# Designing a minibinder for FlbT

The target is the probable flagellum biosynthesis repressor protein FlbT, from Alphaproteobacteria.

Target sequence: MSKSMQLTLRPGERIFINGAVLRVDRKVTLELLNDATFLLEGHVMQVEDTTTPLRQLYFVLQAILIDPRNAEGARHLFHRQWAALSQSFKNAEILAGLDNIAQQVIAGRTFEALRTLRGLFPLEDSILNGNATKAA

Starting binder: SSDIARALFRFRGGKSFEEAILEIQIRRLERMLRRAKREGNEEDAKYLETMIKILRKNPSFAPAVNIFFVLLANGGNTLKEAFERFMDYVEKN

A model of the two together, with the target as the first chain:
């Protein structure tokens, strides 16, 4: 009971879950009674928001997550981007995170890889902007 | 599948994720190019124009442009140095 996951959706908000995209017409709280692959609308990255290297990697991982059986192009793109990033970042936490993400993707745990990558965004922003705080 | 992507993303109709990344990388380089020109930095403008030309002829190098961006962000690298590292990758691949 206490281990079930609850998801709260706002009116009109969408969720991808196990191959379906749902939209709710009112505030809804869903309880996941078993493991499921999902992506809340607030965690969907649109192409116009891929303005940083790690966000571009996130965008590619989404493609793998939503249709893993037809993800050959996205997996190829992921590996090429991952390799480029791994040879250019110097920050040890970013590099360790990239290694973890690759292992998670290889293991078929793409949902976990997205969570790991989202956790790196504040650090990426700090590096790209020269501080941890967004100026605007 | 395209049905799931159509329901989640604001792009569709045959555009691949590779094409989307290419467009973003070119847009970012073009923004930098416009700044370099406004500042009268002709050398930086030349490097940026070269990168854009390479990407338009060889779209598969779009992900590797992140080498350039990360090196610039790390500090201690000039635009020329970041460009040279990108070119080294292009020449080896």
């Amino acid at each position: 009971m206490s281990k079930s996951m609850q998801l709260t959706l706002r009116p009109g908000e969408r969720i991808f879950i196990n191959g379906a995209v749902l939209r709710v017409d009112r505030k809804v709280t869903l309880e996941l009674l078993n493991d499921a692959t999902f992506l809340l609308e607030g965690h969907v990255m649109q192409v116009e928001d891929t303005t940083t290297p790690l966000r571009q990697l996130y965008f590619v991982l989404q493609a793998i997550l939503i249709d893993p059986r037809n993800a050959e192009g996205a997996r190829h793109l992921f590996h090429r981007q991952w390799a480029a990033l791994s040879q250019s970042f110097k920050n040890a936490e970013i590099l360790a995170g990239l290694d973890n993400i690759a292992q998670q993707v290889i293991a078929g745990r793409t949902f976990e890889a997205l969570r790991t990558l989202r956790g790196l965004f504040p650090l990426e922003d700090s590096i790209l902007n020269g501080n941890a705080t967004k100026a605007a | 599948s395209s049905d799931i992507a159509r329901a989640l993303f604001r792009f569709r109709g045959g555009k691949s994720f590779e094409e989307a990344i290419l467009e973003i990388q070119i847009r970012r380089l073009e923004r930098m190019l416009r700044r370099a020109k406004r500042e009268g930095n002709e050398e930086d403008a030349k490097y940026l124009e070269t990168m854009i030309k390479i990407l338009r002829k060889n779209p598969s190098f779009a992900p590797a442009v992140n080498i350039f961006f990360v090196l610039l962000a790390n500090g201690g690298n000039t635009l020329k140095e970041a460009f040279e590292r990108f070119m080294d990758y292009v020449e080896k691949n």

Every structure and outcome we discuss is computed by a model, and none is measured.

## The binder's fourth helix

Our first variant is V70W, and the predicted verdict is weaker binding. The binder's V70 sits against the target's P53, S88 and F89. Tryptophan keeps those partners and reaches E124 and I127, but its large ring may fit this patch poorly. We keep valine.

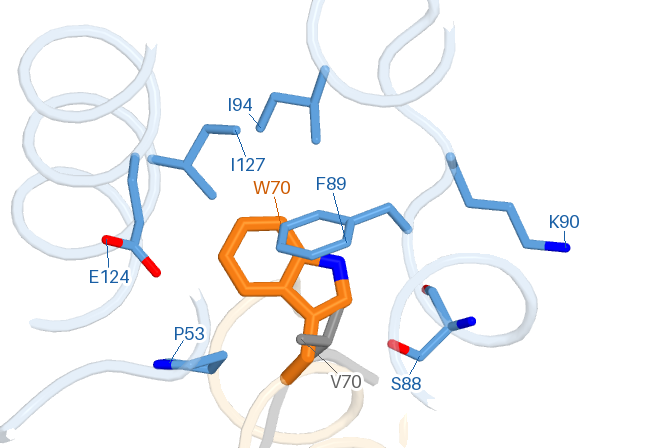
V70W near target P53, S88 and F89, with the old side chain gray, the new one orange and target residues blue. Throughout, dashed lines are the polar contacts of just the one model drawn; the text goes by what most predictions agree on, which may be fewer bonds.

With N66H, predicted binding weakens. Asparagine rests on the target's P53 and hydrogen-bonds to Q56. Histidine does both, adds a bond to Q81 and touches L85. The contacts don't explain the loss, though a rigid ring may suit this partly polar site less well. Asparagine stays.

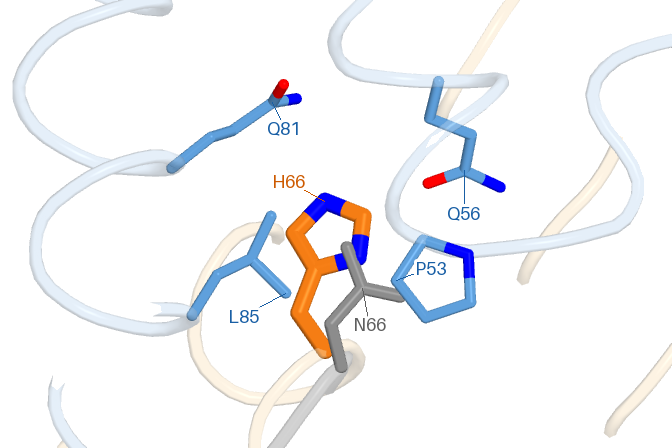
N66H among target P53, Q56, Q81 and L85.

Given N74Q, the model expects improved binding. Asparagine hydrogen-bonds to the backbone of the target's S88 and touches K90. Glutamine adds a bond to the K90 backbone and leans on F89, so it plausibly holds this target loop more fully. Q74 enters the working design, our best so far.

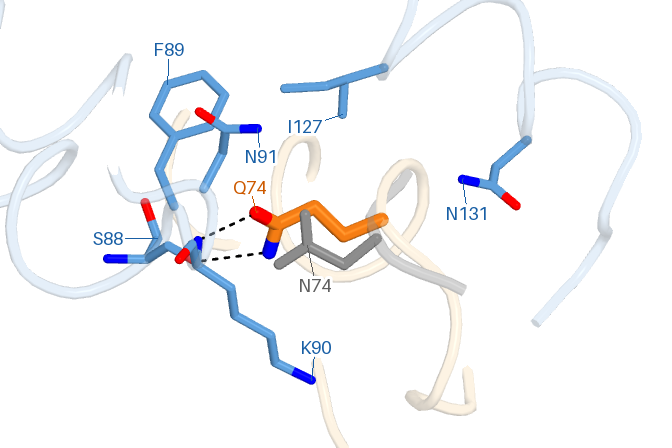
N74Q beside target S88, F89 and K90.

## The first helix and the target's loops

The binding prediction for A7L is no change. In the binder's first helix, either residue touches the target's V21 and bonds to R14 through its backbone. Leucine finds no new partner, and we keep alanine.

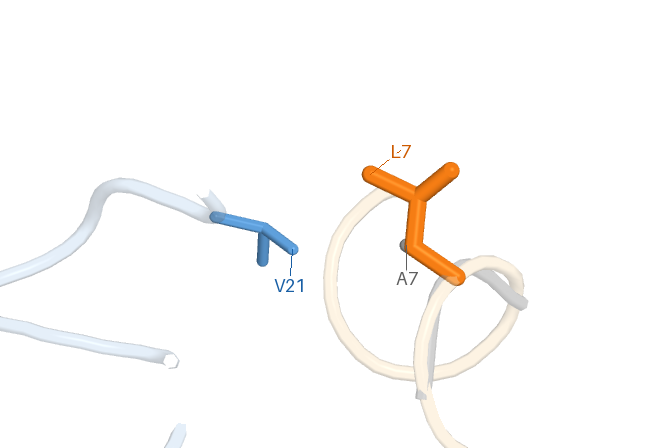
A7L next to target V21.

Honestly, Q74D looks like a wash in the prediction. Aspartate gives up the target's S88 and F89, hydrogen-bonds to the backbone of K90 and N91, and touches I127. Since it is as short as asparagine, engaging the loop backbone probably matters more than length. Q74 stays.

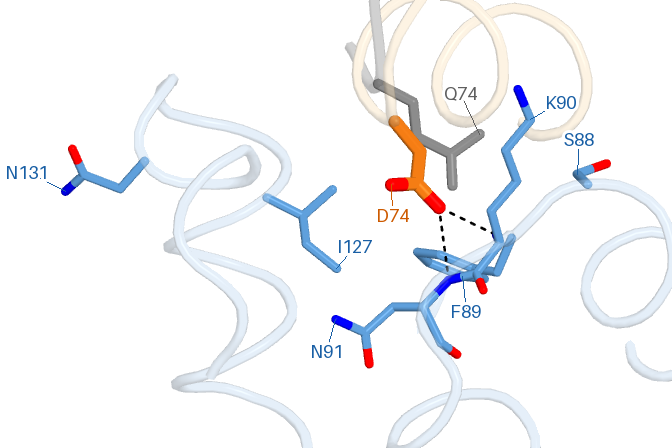
Q74D near target S88, K90, N91 and I127.

For F9M, the modelled verdict is neutral. In the loop after the binder's first helix, phenylalanine lies against the target's V44, Q62 and I66. Methionine touches F59 and I66, while the binder's L8 picks up V44. A flexible hydrophobic side chain seems an adequate substitute, but we keep F9.

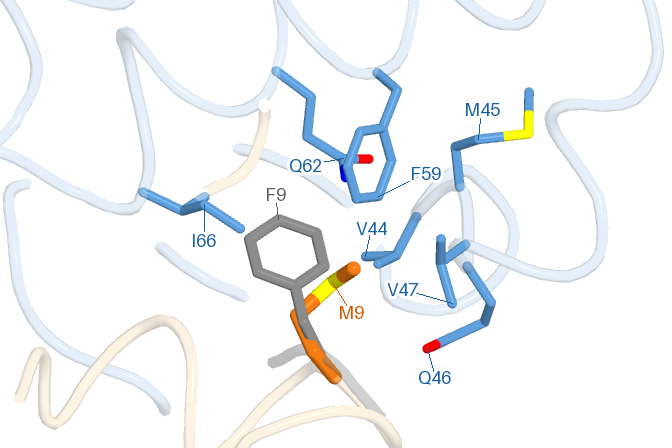
F9M among target V44, F59, Q62 and I66.

With I4R, F11I, A73Y and L79F together, predicted binding holds steady. R4 trades contact with the target's F16 for hydrogen bonds to the G19 and I66 backbone. I11 only grazes target F59, where phenylalanine sat firmly. Y73 extends from target L128 to A135, and position 79 has no lasting contact either way. Gains and losses may cancel, and none is carried forward.

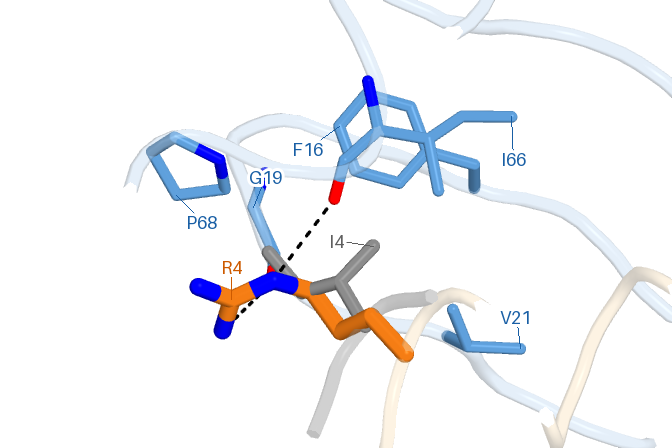
I4R near target F16, G19, V21 and I66.

## The fifth and fourth helices

Given R85K, the model expects unaltered binding. Arginine, in the binder's fifth helix, hydrogen-bonds to the backbone of the target's Q87, while lysine makes no stable contact. That bond appears dispensable, though R85 remains.

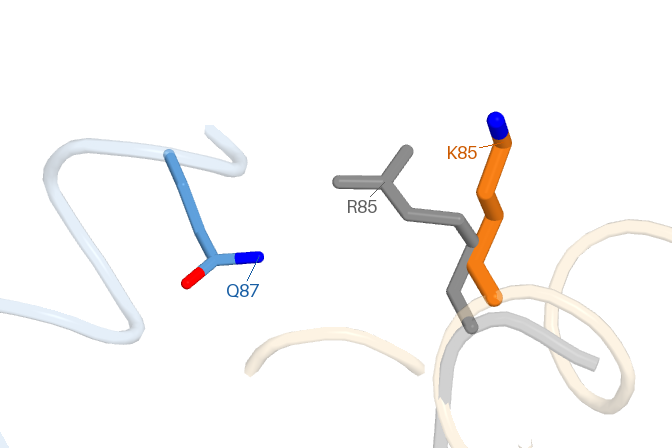
R85K beside target Q87.

The predicted call for F61Y, P63A, N66E and L71P together is a large loss. Y61 drops a faint contact with the target's R80, and position 63 swaps R80 for L77. E66 loses asparagine's hydrogen bonds to target Q56 and Q81, perhaps because glutamate cannot donate them. P71 leaves target S88, and proline may also distort the fourth helix. We cannot single out a cause, and we discard the set.

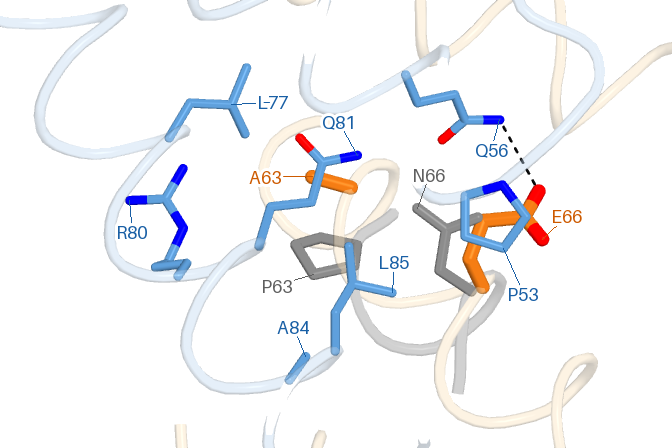
N66E and P63A near target P53, Q56, L77, R80 and Q81.

The V70I variant looks like an improvement in the prediction. Isoleucine meets the same target residues as valine: P53, S88 and F89. Its extra carbon probably fills the patch more snugly, where tryptophan was too bulky. I70 joins Q74 in the working design.

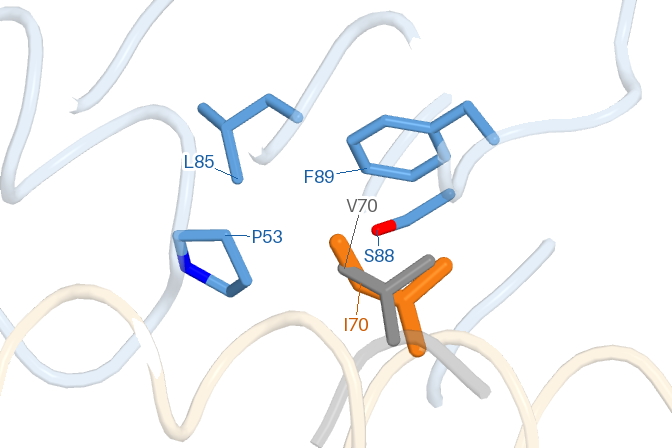
V70I against target P53, S88 and F89.

## The second helix and its surroundings

For S60R, the predicted verdict is neutral. Neither side chain at this binder loop position holds a steady contact with the target, so the added charge has no evident partner. Serine stays.

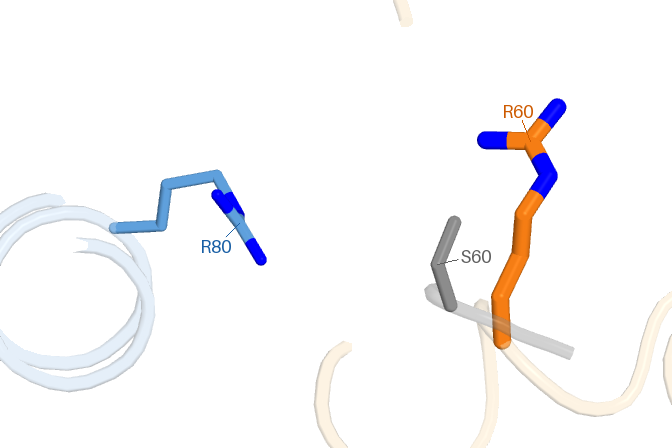
S60R near target R80.

With R28L, modelled binding stays level. In the working design, this second-helix arginine only brushes the target's T51. Leucine settles against it, but that small contact apparently adds little, and we keep R28.

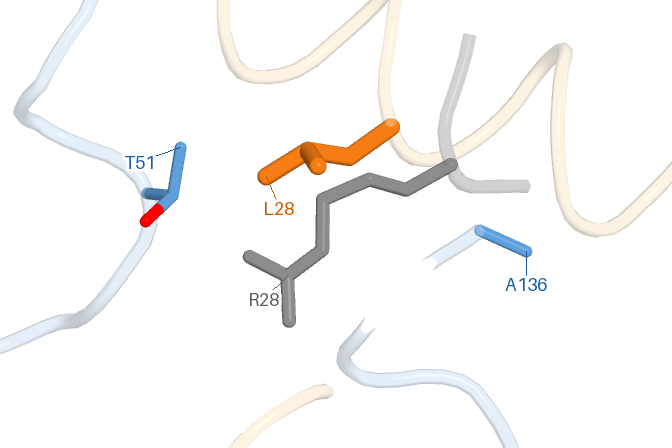
R28L near target T51 and A136.

Given I4V, A20L, Q25N and A62Y together, the model expects stronger binding. V4 keeps the target's F16 and I66 but releases G19. L20 reaches beyond target V47 to F59, extending the hydrophobic contact. N25 hydrogen-bonds to target Q56, which glutamine hardly reached. Y62, where alanine had no steady partner, lies against target L77 and Q81 and bonds to the latter. The changes at 20, 25 and 62 could each help, but none is tested alone. All four replacements enter the working design.

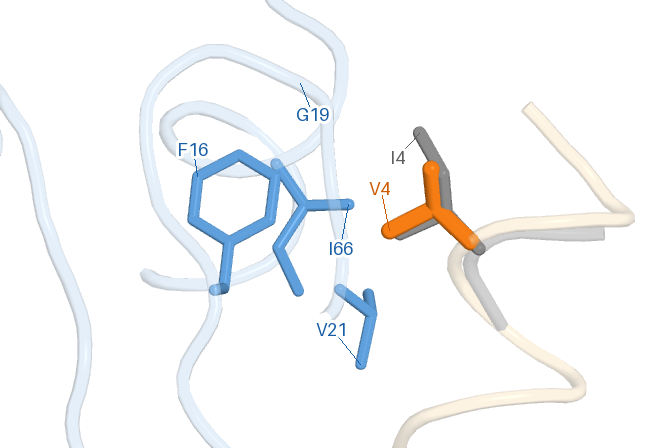
I4V near target F16, G19, V21 and I66.

The predicted call for I24V is no change. Isoleucine touches the target's E48, and the smaller valine touches V47 instead. This second-helix position seems to accept either branched side chain, and I24 stays.

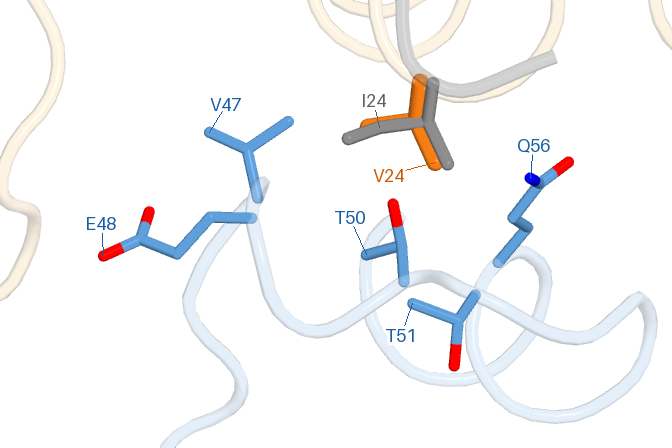
I24V near target V47 and E48.

## The edges of the interface

Frankly, D3K looks like a draw in the model. Neither residue at this first-helix position engages the target consistently, which may be why reversing the charge goes unnoticed. We keep D3.

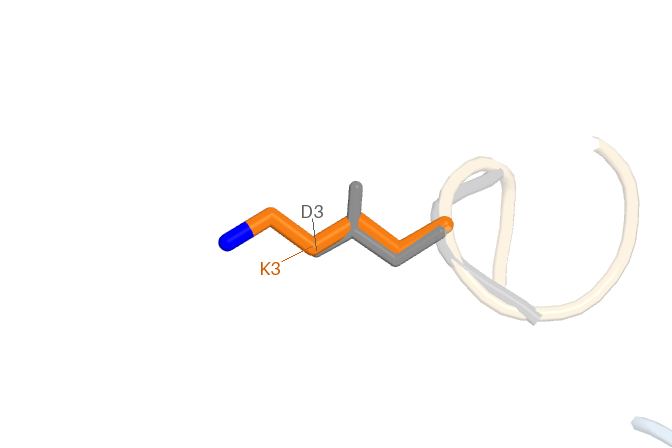
D3K, with no target residue close enough to draw.

For R10K, the verdict is again neutral for predicted binding. Lysine keeps the packing and backbone bond with the target's Q46 but loses arginine's salt bridge to E48. That bridge seems optional, though we retain R10.

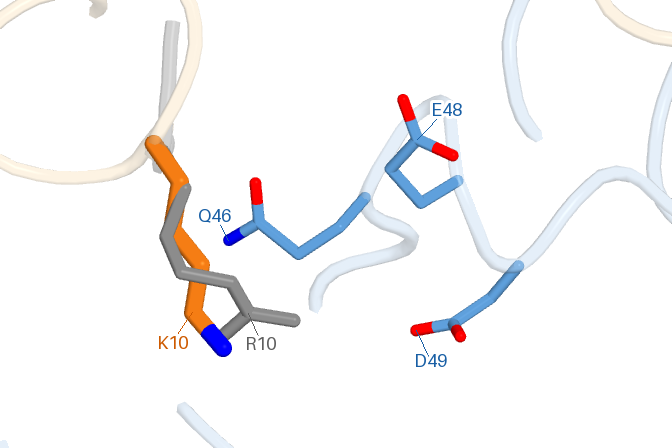
R10K beside target Q46 and E48.

With F69I, predicted binding barely moves. Phenylalanine in the binder's fourth helix has no lasting target contact, and isoleucine merely skims the target's L128. The position looks peripheral, and F69 stays.

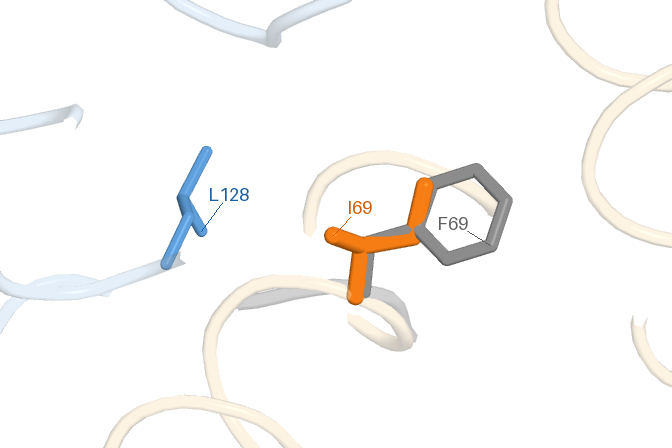
F69I near target L128.

Given E18P, the model expects much the same binding. Both residues touch the target's L77. Proline is probably tolerated because it sits near the start of the second helix, where its missing backbone hydrogen matters less. We keep E18.

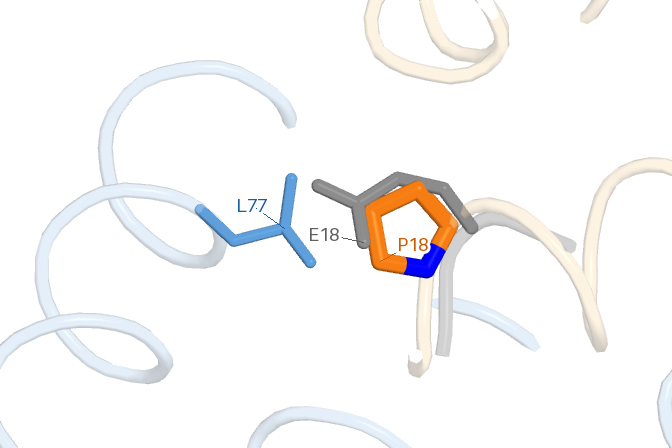
E18P next to target L77.

The predicted call for R6I, I24V, S60R and Y62N together is no change. Position 6 stays clear of the target, V24 touches target V47 and T51, and R60 makes a backbone hydrogen bond with target R80. N62 gives up tyrosine's contacts with target L77 and Q81 and bonds to Q56. Either tyrosine is not essential or the other changes compensate. The working design stands.

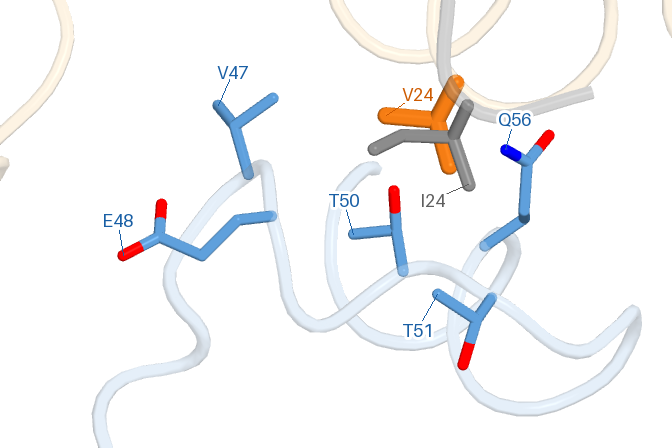
I24V near target V47, E48 and T51.

## The whole interface

The best design carries I4V, A20L, Q25N, A62Y, V70I and N74Q. It is predicted to bind far better than the starting design, and the model is confident in its interface.

Final binder: SSDVARALFRFRGGKSFEELILEINIRRLERMLRRAKREGNEEDAKYLETMIKILRKNPSFYPAVNIFFILLAQGGNTLKEAFERFMDYVEKN

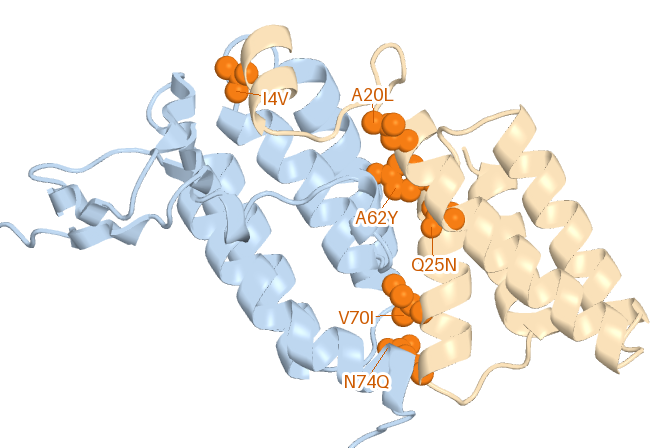
The final complex, with the target pale blue, the binder pale orange and side chains that differ from the start as orange spheres.

So what does FlbT want? The predictions favor hydrophobic side chains at binder positions 4, 7, 8 and 9, covering the target's F16, V21, V44 and I66, with backbone bonds to R14 and Q46. The binder's F17, L20 and I21 continue that cover around target F59, while N25 and Y62 bond to target Q56 and Q81. Those last two, like L20 and V4, have support only as a group.

The clearest predicted preferences lie in the binder's fourth helix. Position 70 favors a medium-sized branched side chain, isoleucine, against target P53, S88 and F89. Position 74 favors glutamine or aspartate, bonding to the backbone around target K90. Position 66 favors asparagine, whose small amide links target Q56 and Q81.

The predictions argue against tryptophan at 70 and histidine at 66, even though both touch more of the target. They also argue against the combination that puts glutamate at 66 and proline at 71, and they offer little reward for changing charges at the edges.